# A Nanobody on a Cyclic Nucleotide-Binding Domain

## The target and its site

The target was a cyclic nucleotide-binding domain-containing protein from Maritalea. Domains of this family typically sense small signaling nucleotides such as cAMP.

Target sequence: MALEKMIEVLGQVSFFQNFSQDQIKLVAFVSDFRHVQQGDLLVQEGDVAEGAFILVSGRLAVEHKGGTHHDSVIEDAGALIGDMALLAATPRAASMRALTECEVVFVPRTHFKKLIQTYPELGEMMSSHIRQSLSNYVGNLTSIRAKLKSG

The site combined helical residues with nearby loops. L3, L26, F29 and L115 offered greasy surface, D22 and E121 negative charge, and K25 and K114 positive charge. Y119, in a loop, offered an aromatic ring and a backbone open to hydrogen bonding.

The binder was a nanobody, a single antibody domain that reaches its target mainly through three loops, CDR1 to CDR3. Its residues are numbered sequentially along the chain.

Starting design: EVQLVESGGGLVQPGGSLRLSCAASGRLFGYYLMGWYRQAPGKGRELVAGILSGAGLIGYADSVKGRFTISRDNAKNTLYLQMNSLRPEDTAVYYCAFERFDLSSPRGPSPFYWGQGTLVTVSS

Predicted complex (target, then binder):
């Protein structure tokens, strides 16, 4: 883990735009860089999600089973993949395959939940971000509130 | 104010072990990271291992995972780094560090305290 590099990377991600430097350090401390070779999967549909990813560089194709290739491409640096996986152990909704070599940050759910349980200020910031994302997601029936520890 | 004093460095053969100690004095309260950094000749300091207060989460640099173990004795106010399977590339000055945070403030860097360092040399 290169903590100083991780702090720098996370500080430029729009998801963390309103986080304090110390809050970013906490998230950085529990996060890992991962590299994915062109053609390899980052995640496989149906696997239980163990955390969220943040794209640092490269391009990821979204793939669905059943022969439908629908294919949106995730290429914006700072894109957060699987925000729900930070809160709940749910199956990945789609596979993601590297179209180029990719660098990502992985934020593991178990460590992240420990952080938000231990540091209330971080928990409040995360809850606010998730509520805002949910309000923007009109067609999605998944309930973020049912997956957050109430209160 | 926090004062940190490292000990336990020395010369060791590849494959050997050392245990570093860091005695802390002063008041260790609030939210903080306490850990070990190292600086090899001609390079910057890098975090080797750390423990977060409260959460108790421990992190390691990839280059030392499985070989080094950080631990803390709260009764003695002492931080340890057990270094096993040492390699020549582990040669560095090792520093104990303490960083206090304020999670409610968007300000710049939090107070950071360092020890004097202890030299570890891994050489045949």
């Amino acid at each position: 883990m290169a903590l100083e590099k991780m702090i720098e990377v996370l500080g430029q991600v729009s998801f963390f735009q309103n986080f304090s430097q110390d809050q970013i350090k906490l998230v950085a401390f529990v996060s890992d860089f991962r590299h994915v070779q062109q053609g390899d999967l980052l995640v496989q549909e149906g696997d239980v999600a163990e955390g969220a990813f943040i794209l640092v560089s490269g391009r990821l194709a979204v793939e669905h089973k059943g022969g439908t290739h629908h294919d949106s491409v995730i290429e914006d640096a700072g894109a957060l993949i699987g925000d729900m996986a930070l809160l709940a152990a749910t199956p990945r909704a789609a596979s993601m395959r590297a179209l180029t070599e990719c660098e990502v940050v992985f934020v593991p759910r178990t460590h992240f939940k420990k952080l938000i349980q231990t540091y209330p200020e971080l928990g409040e910031m995360m809850s606010s971000h998730i509520r805002q994302s949910l309000s923007n997601y009109v067609g999605n029936l998944t309930s973020i509130r049912a997956k957050l520890k109430s209160g | 104010e926090v004062q940190l004093v490292e000990s336990g460095g020395g010369l060791v053969q590849p494959g050997g072990s050392l245990r570093l100690s860091c005695a802390a004095s002063g008041r260790l309260f609030g939210y903080y990271l306490m850990g070990w950094y190292r600086q090899a000749p001609g390079k910057g300091r890098e975090l080797v291992a750390g423990i977060l207060s409260g959460a108790g989460l421990i992190g390691y640099a990839d280059s030392v995972k499985g070989r080094f173990t950080i631990s803390r004795d709260n009764a003695k106010n002492t931080l340890y780094l057990q270094m096993n399977s040492l390699r020549p590339e582990d040669t560095a000055v090792y520093y104990c560090a303490f960083e206090r945070f304020d999670l409610s403030s968007p300000r710049g860097p939090s107070p950071f305290y360092w020890g004097q360092g202890t030299l570890v040399t891994v050489s045949s």

Both the structures and the rankings described here were computed, not measured, so whether any of these designs really binds is unknown. Each variant was compared with the incumbent, the best design so far.

## CDR1 and the Y119 loop

The first variant carried the mutations Y31→L in CDR1 and P106→T in CDR3. Its predicted binding was greatly reduced, and the starting design remained the incumbent. Binder Y31 had packed against target Y119, while P106 only grazed S20. The variant's placement was too uncertain to read new contacts. Losing an aromatic partner for Y119 may have hurt, but the two mutations were not separated.

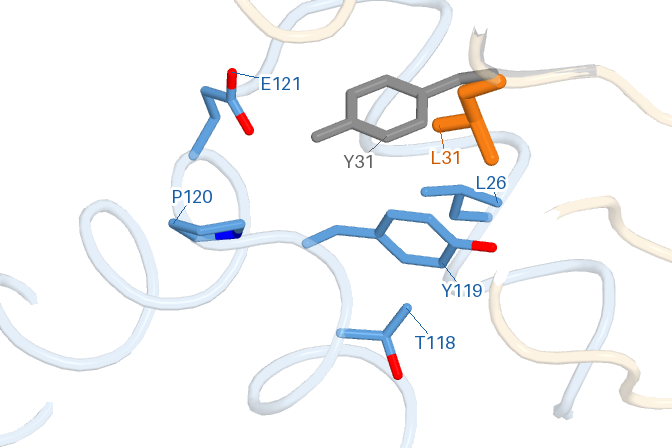
Close-up of Y31→L, with the old side chain in gray, the new one in orange and target residues L26, T118, Y119, P120 and E121 in blue. These views use one predicted model apiece and draw its polar contacts as dashes; the text follows the consensus of the predictions, so the two can differ.

The second variant paired L33→F in CDR1 with A55→L in CDR2. It ranked far lower than the incumbent, which was kept. L33 had packed on target F29, and A55 on T118 and Y119. Both new side chains were larger, so crowding is a plausible cause, though the model gave no reliable placement to confirm it.

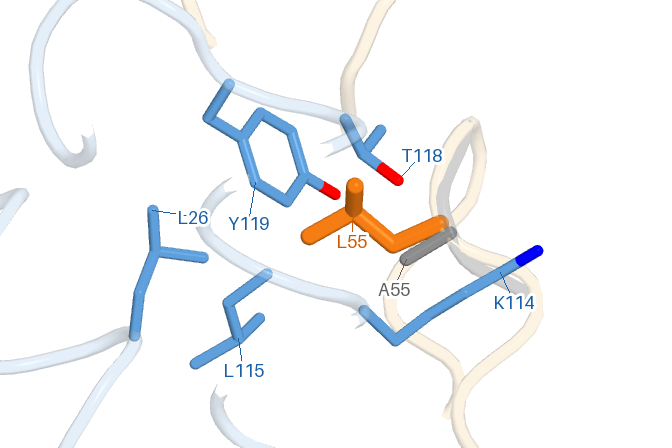
Close-up of A55→L, laid onto the earlier design's pose, near target residues L26, K114, L115, T118 and Y119.

## CDR3 over D22

A single mutation, S105→T in CDR3, came next. Predicted binding was improved, and T105 was carried forward. The contacts do not explain why: S105 had only brushed target S20, and T105 had no lasting contact with the target at all.

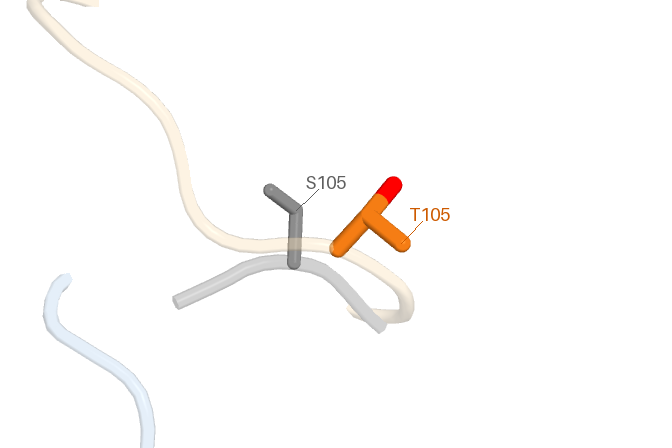
Close-up of S105→T, with no target residue close enough to be drawn.

Two further CDR3 mutations, D102→N and P109→G, were then made together. The pair was predicted to strengthen binding, and both entered the incumbent. Residue 102 kept its backbone hydrogen bond to target D22, G109 came just within reach of D22, and the unchanged binder S104 gained a hydrogen bond to E121. Removing a negative charge beside the negative D22 may have helped, but the share owed to P109→G is unknown.

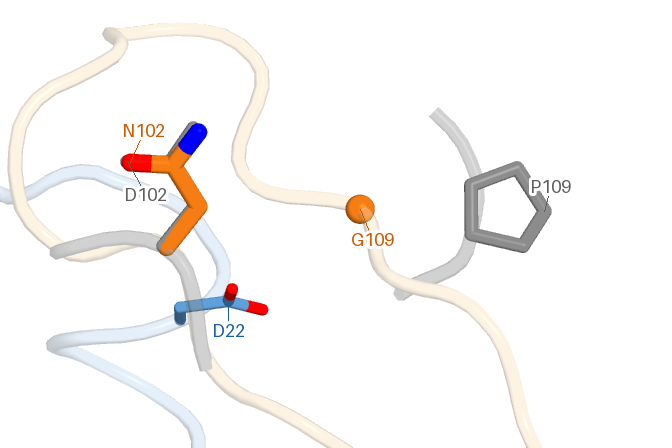
Close-up of D102→N and P109→G near target residue D22.

## CDR2 and CDR3 around Y119 and L26

In CDR2, S53→P was combined with A55→G. The result was computed to be strongly unfavorable, so neither mutation was kept. S53 had made a backbone hydrogen bond to target Y119, and A55 had packed on T118 and Y119. Proline restricts the backbone, which may suit position 53 poorly, but the variant's own contacts could not be trusted and glycine at 55 may share the blame.

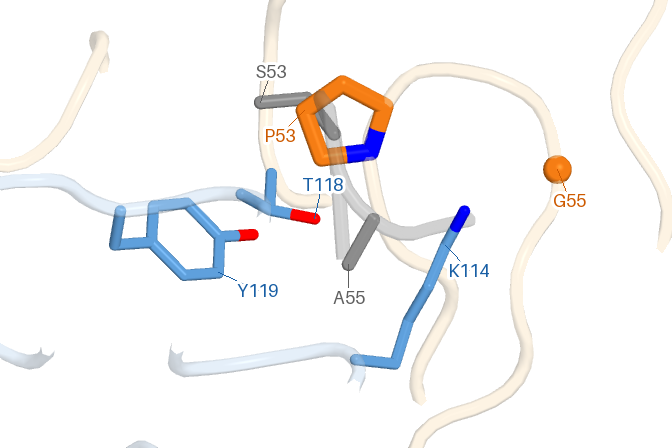
Close-up of S53→P and A55→G, laid onto the earlier design's pose, near target residues K114, T118 and Y119.

P106→G, tested alone in CDR3, gave weaker predicted binding, and the incumbent kept its proline. P106 had only skimmed target S20 and Q21, and G106 held no steady contact. So little contact was at stake that the cause may lie in the loop itself: glycine is much more flexible than proline.

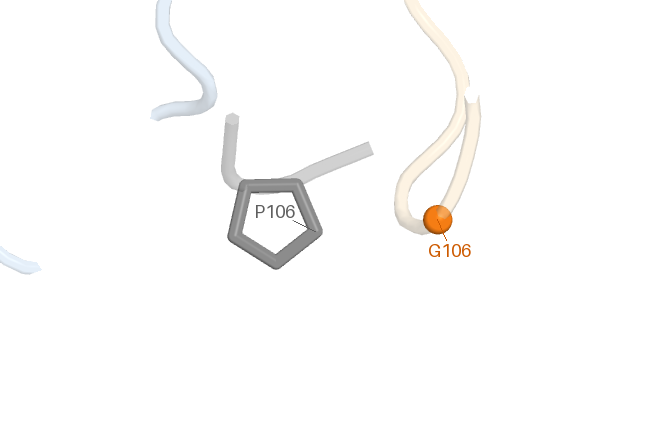
Close-up of P106→G, with the old binder laid onto the new pose and no target residue close enough to be drawn.

Another variant joined L52→W in CDR2 to F101→Y in CDR3. Predicted binding fell steeply, and the incumbent was unchanged. L52 had packed on target L26 and F29, while F101 had covered D22, K25 and L26. Tryptophan's bulk may have been too much for the space leucine filled, but tyrosine's added hydroxyl could also have mattered, and no dependable placement emerged.

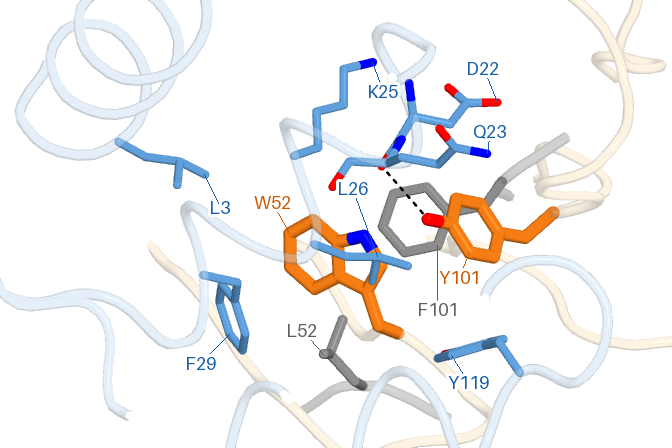
Close-up of L52→W and F101→Y near target residues L3, D22, Q23, K25, L26, F29 and Y119.

The same two loops were altered by A55→S in CDR2 and F101→L in CDR3. This variant ranked higher and became the incumbent. S55 still packed on T118 and Y119, added K114, and formed hydrogen bonds to Y119 through both its backbone and its side chain. L101 kept its packing on D22 but gave up K25 and L26. The small, polar serine offers a likely reason for the gain, though F101→L was never tested apart from it.

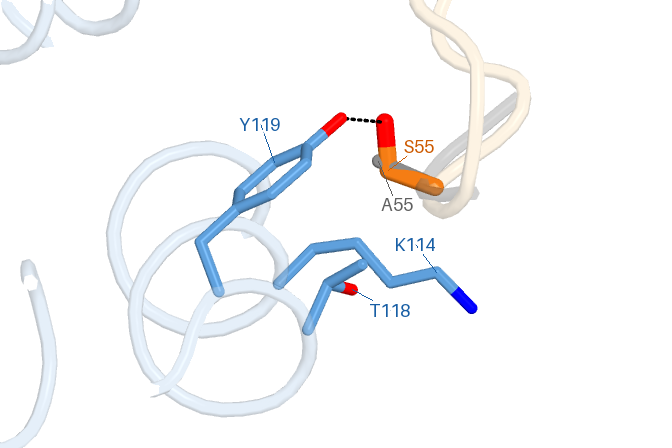
Close-up of A55→S near target residues K114, T118 and Y119.

## The CDR2 edge near F29

I58→T, at the edge of CDR2, left predicted binding unchanged, and the incumbent stood. Both isoleucine and threonine made only marginal contact with target F29, so there was little to lose. Elsewhere, binder Y31 gained a hydrogen bond to the backbone of T118, and L101 packed on L26, yet neither moved the ranking.

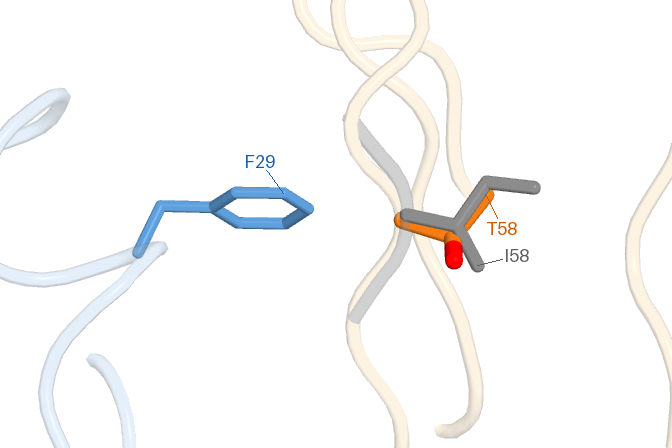
Close-up of I58→T near target residue F29.

G59→R in CDR2 was paired with L101→G in CDR3. The variant ranked lower, and both mutations were dropped. R59 packed on target L3 and F29 and hydrogen-bonded to the backbone of A28, F29 and S31, where G59 had made only slight contact with F29. Against that, G101 lost leucine's packing on D22, binder E46 lost M1, and S55 lost its packing on K114 and its backbone bond to Y119. The new arginine contacts evidently did not make up for the rest, perhaps because glycine left position 101 without a side chain.

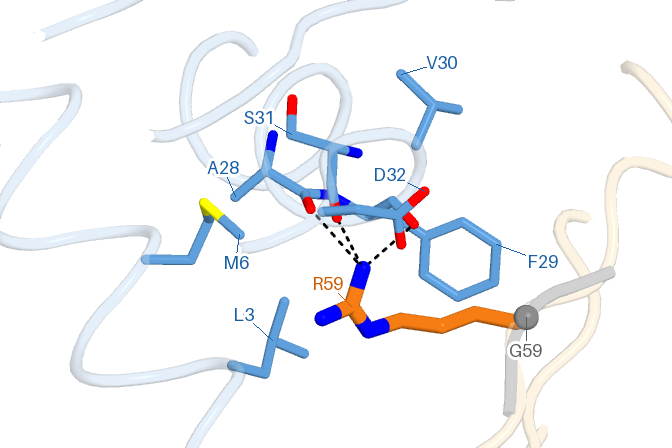
Close-up of G59→R near target residues L3, M6, A28, F29, V30, S31 and D32.

L52→F in CDR2 was tried with S110→M in CDR3. Predicted binding was far weaker, and the incumbent was retained. L52 had packed on target L26 and F29, and S110 had hydrogen-bonded to D22. Methionine's side chain is a poor substitute for serine's hydroxyl, and phenylalanine is bulkier than leucine; either could be at fault, as the modelled placement was unreliable.

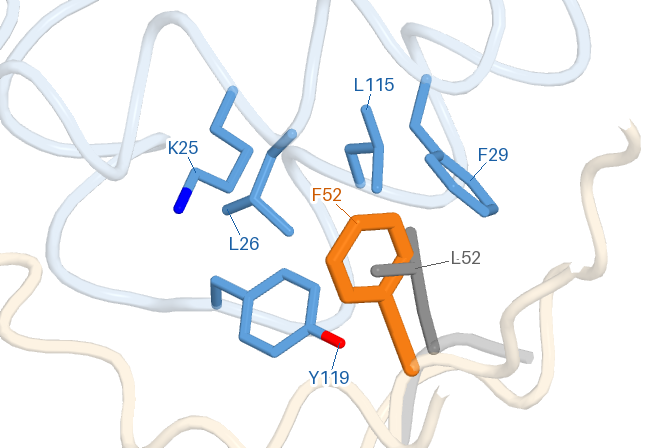
Close-up of L52→F near target residues K25, L26, F29, L115 and Y119.

T105→S and R107→S, both in CDR3, were made together. They were predicted to have no real effect, so the incumbent held. S105 touched target S20 as lightly as T105 had, and S107 came into slight contact with Q21, where R107 had no steady partner. With so little contact on either side, a flat result is unsurprising.

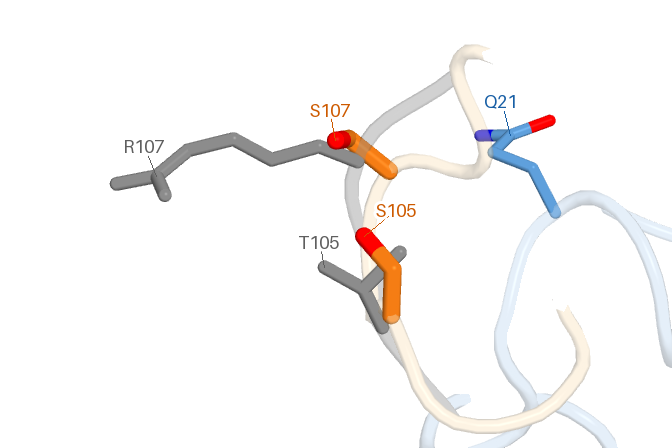
Close-up of T105→S and R107→S near target residue Q21.

## From CDR1 to CDR3 along the L26 helix

Y31→L in CDR1 returned, this time alongside L52→R in CDR2. The variant was computed to be much less favorable, and neither mutation was adopted. Y31 had packed on target Y119, and L52 on L26 and F29. Placing a charged arginine against those greasy residues is a likely liability, but the loss of Y31 was bundled with it, and the new arrangement could not be modelled with confidence.

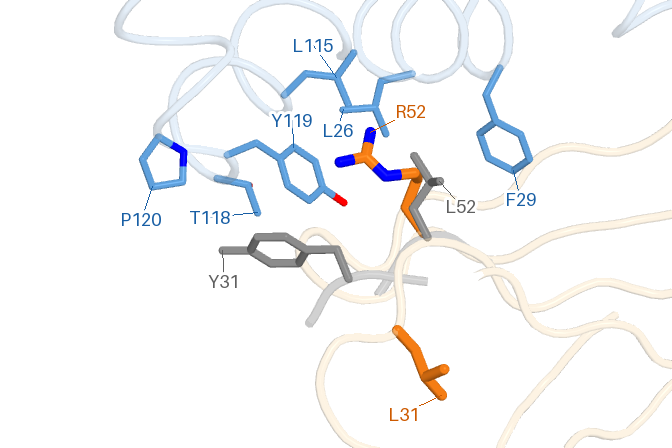
Close-up of Y31→L and L52→R, laid onto the earlier design's pose, near target residues L26, F29, L115, T118, Y119 and P120.

I58→T in CDR2 was also combined with R107→S in CDR3. Predicted binding stayed level, and the incumbent did too. T58 still only grazed target F29, and S107 touched Q21 lightly. L101 gained packing on L26 while S104 lost its hydrogen bond to E121, an exchange that may have roughly cancelled out.

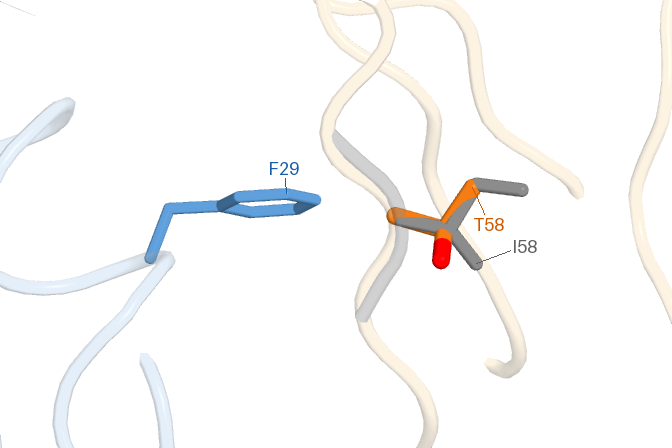
Close-up of I58→T near target residue F29.

L101→N stood alone in CDR3. It was predicted to weaken binding severely, and leucine was kept. L101 had packed on target D22, beside L26. Asparagine is polar where leucine is greasy, which may explain the drop, although its own contacts could not be resolved.

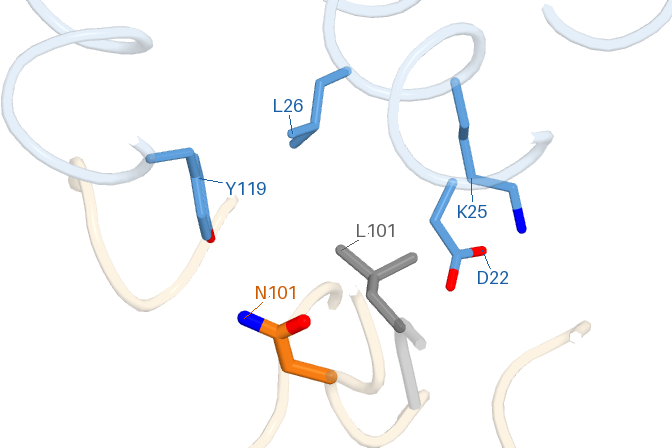
Close-up of L101→N near target residues D22, K25, L26 and Y119.

F112→L, near the end of CDR3, made no appreciable difference to predicted binding, and the incumbent was not replaced. Neither side chain had a steady target contact. L101 gained packing on L26 and E46 lost its packing on M1, again with no net effect.

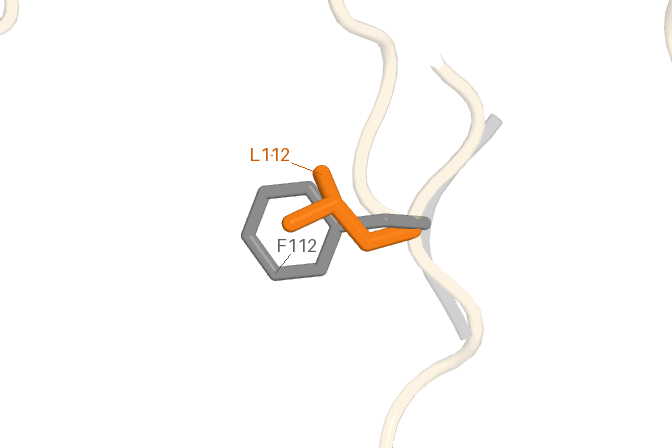
Close-up of F112→L, with no target residue close enough to be drawn.

S55→V in CDR2 was joined to L103→I in CDR3. The variant ranked far below the incumbent, which was kept. V55 still packed on target K114, T118 and Y119 but lost both hydrogen bonds to Y119. I103 kept its backbone bond to Q23 and its packing on L26 and Y119, but no longer packed on D22, Q23 or E121. Valine has no hydroxyl to replace serine's, a probable part of the loss; the isoleucine's share is unknown.

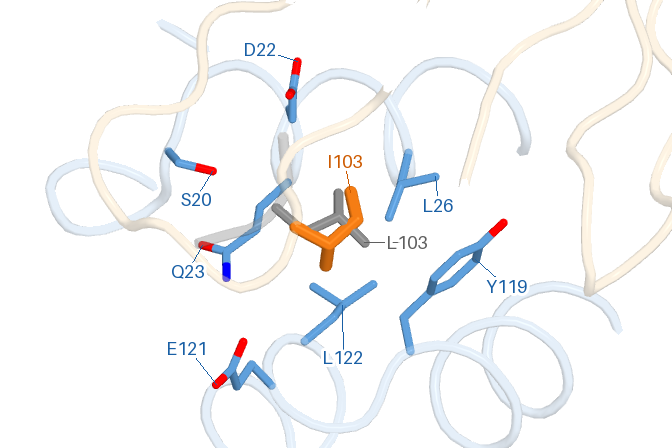
Close-up of L103→I near target residues S20, D22, Q23, L26, Y119, E121 and L122.

The overall best design was therefore the incumbent carrying S105→T, D102→N, P109→G, A55→S and F101→L. It ranked far higher than the starting design, with moderate confidence in its predicted interface.

Final design: EVQLVESGGGLVQPGGSLRLSCAASGRLFGYYLMGWYRQAPGKGRELVAGILSGSGLIGYADSVKGRFTISRDNAKNTLYLQMNSLRPEDTAVYYCAFERLNLSTPRGGSPFYWGQGTLVTVSS

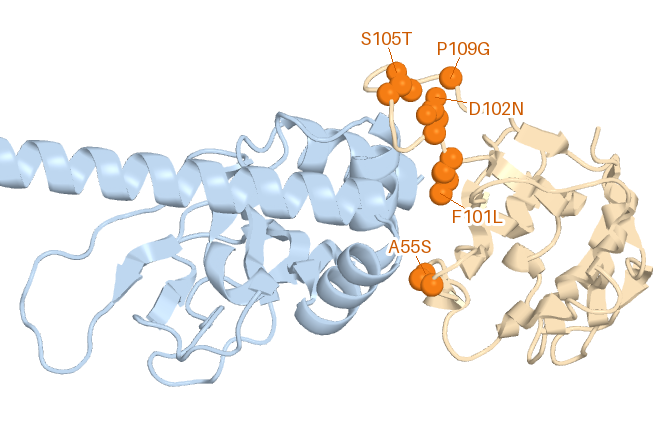
The whole final complex, with the target in pale blue, the binder in pale orange and the side chains that differ from the start shown as orange spheres.

## What this target wants from a binder

The predictions favored a greasy core. Leucine at 52 met L26 and F29, and every replacement tried there (W, F and R) ranked far lower, though always with a partner mutation. L33 on F29, L47 on L3, and L57 on H111, K114 and L115 extended this surface. At 101, leucine was the best choice seen: asparagine alone was strongly unfavorable, while the evidence against tyrosine and glycine came from paired mutations.

Around Y119, the predictions favored an aromatic Y31, an unconstrained backbone at S53 and a small side chain able to hydrogen-bond at 55. Serine at 55 did best, while leucine, glycine and valine all appeared in losing pairs.

Near D22, neutral N102 was favored over aspartate, with P109→G sharing the credit. S110 kept a hydrogen bond to D22, and E99 a salt bridge with K25 despite D22's like charge nearby. Leucine at 103 was the broadest CDR3 contact and is best left alone.

The main things to avoid were bulk or charge at 52, polarity at 101 and a flexible glycine at 106. Positions 58, 107 and 112 tolerated the changes tried, so they offer freedom but little predicted gain. T105 helped when introduced, yet its reversal alongside R107→S cost nothing, so its value remains uncertain.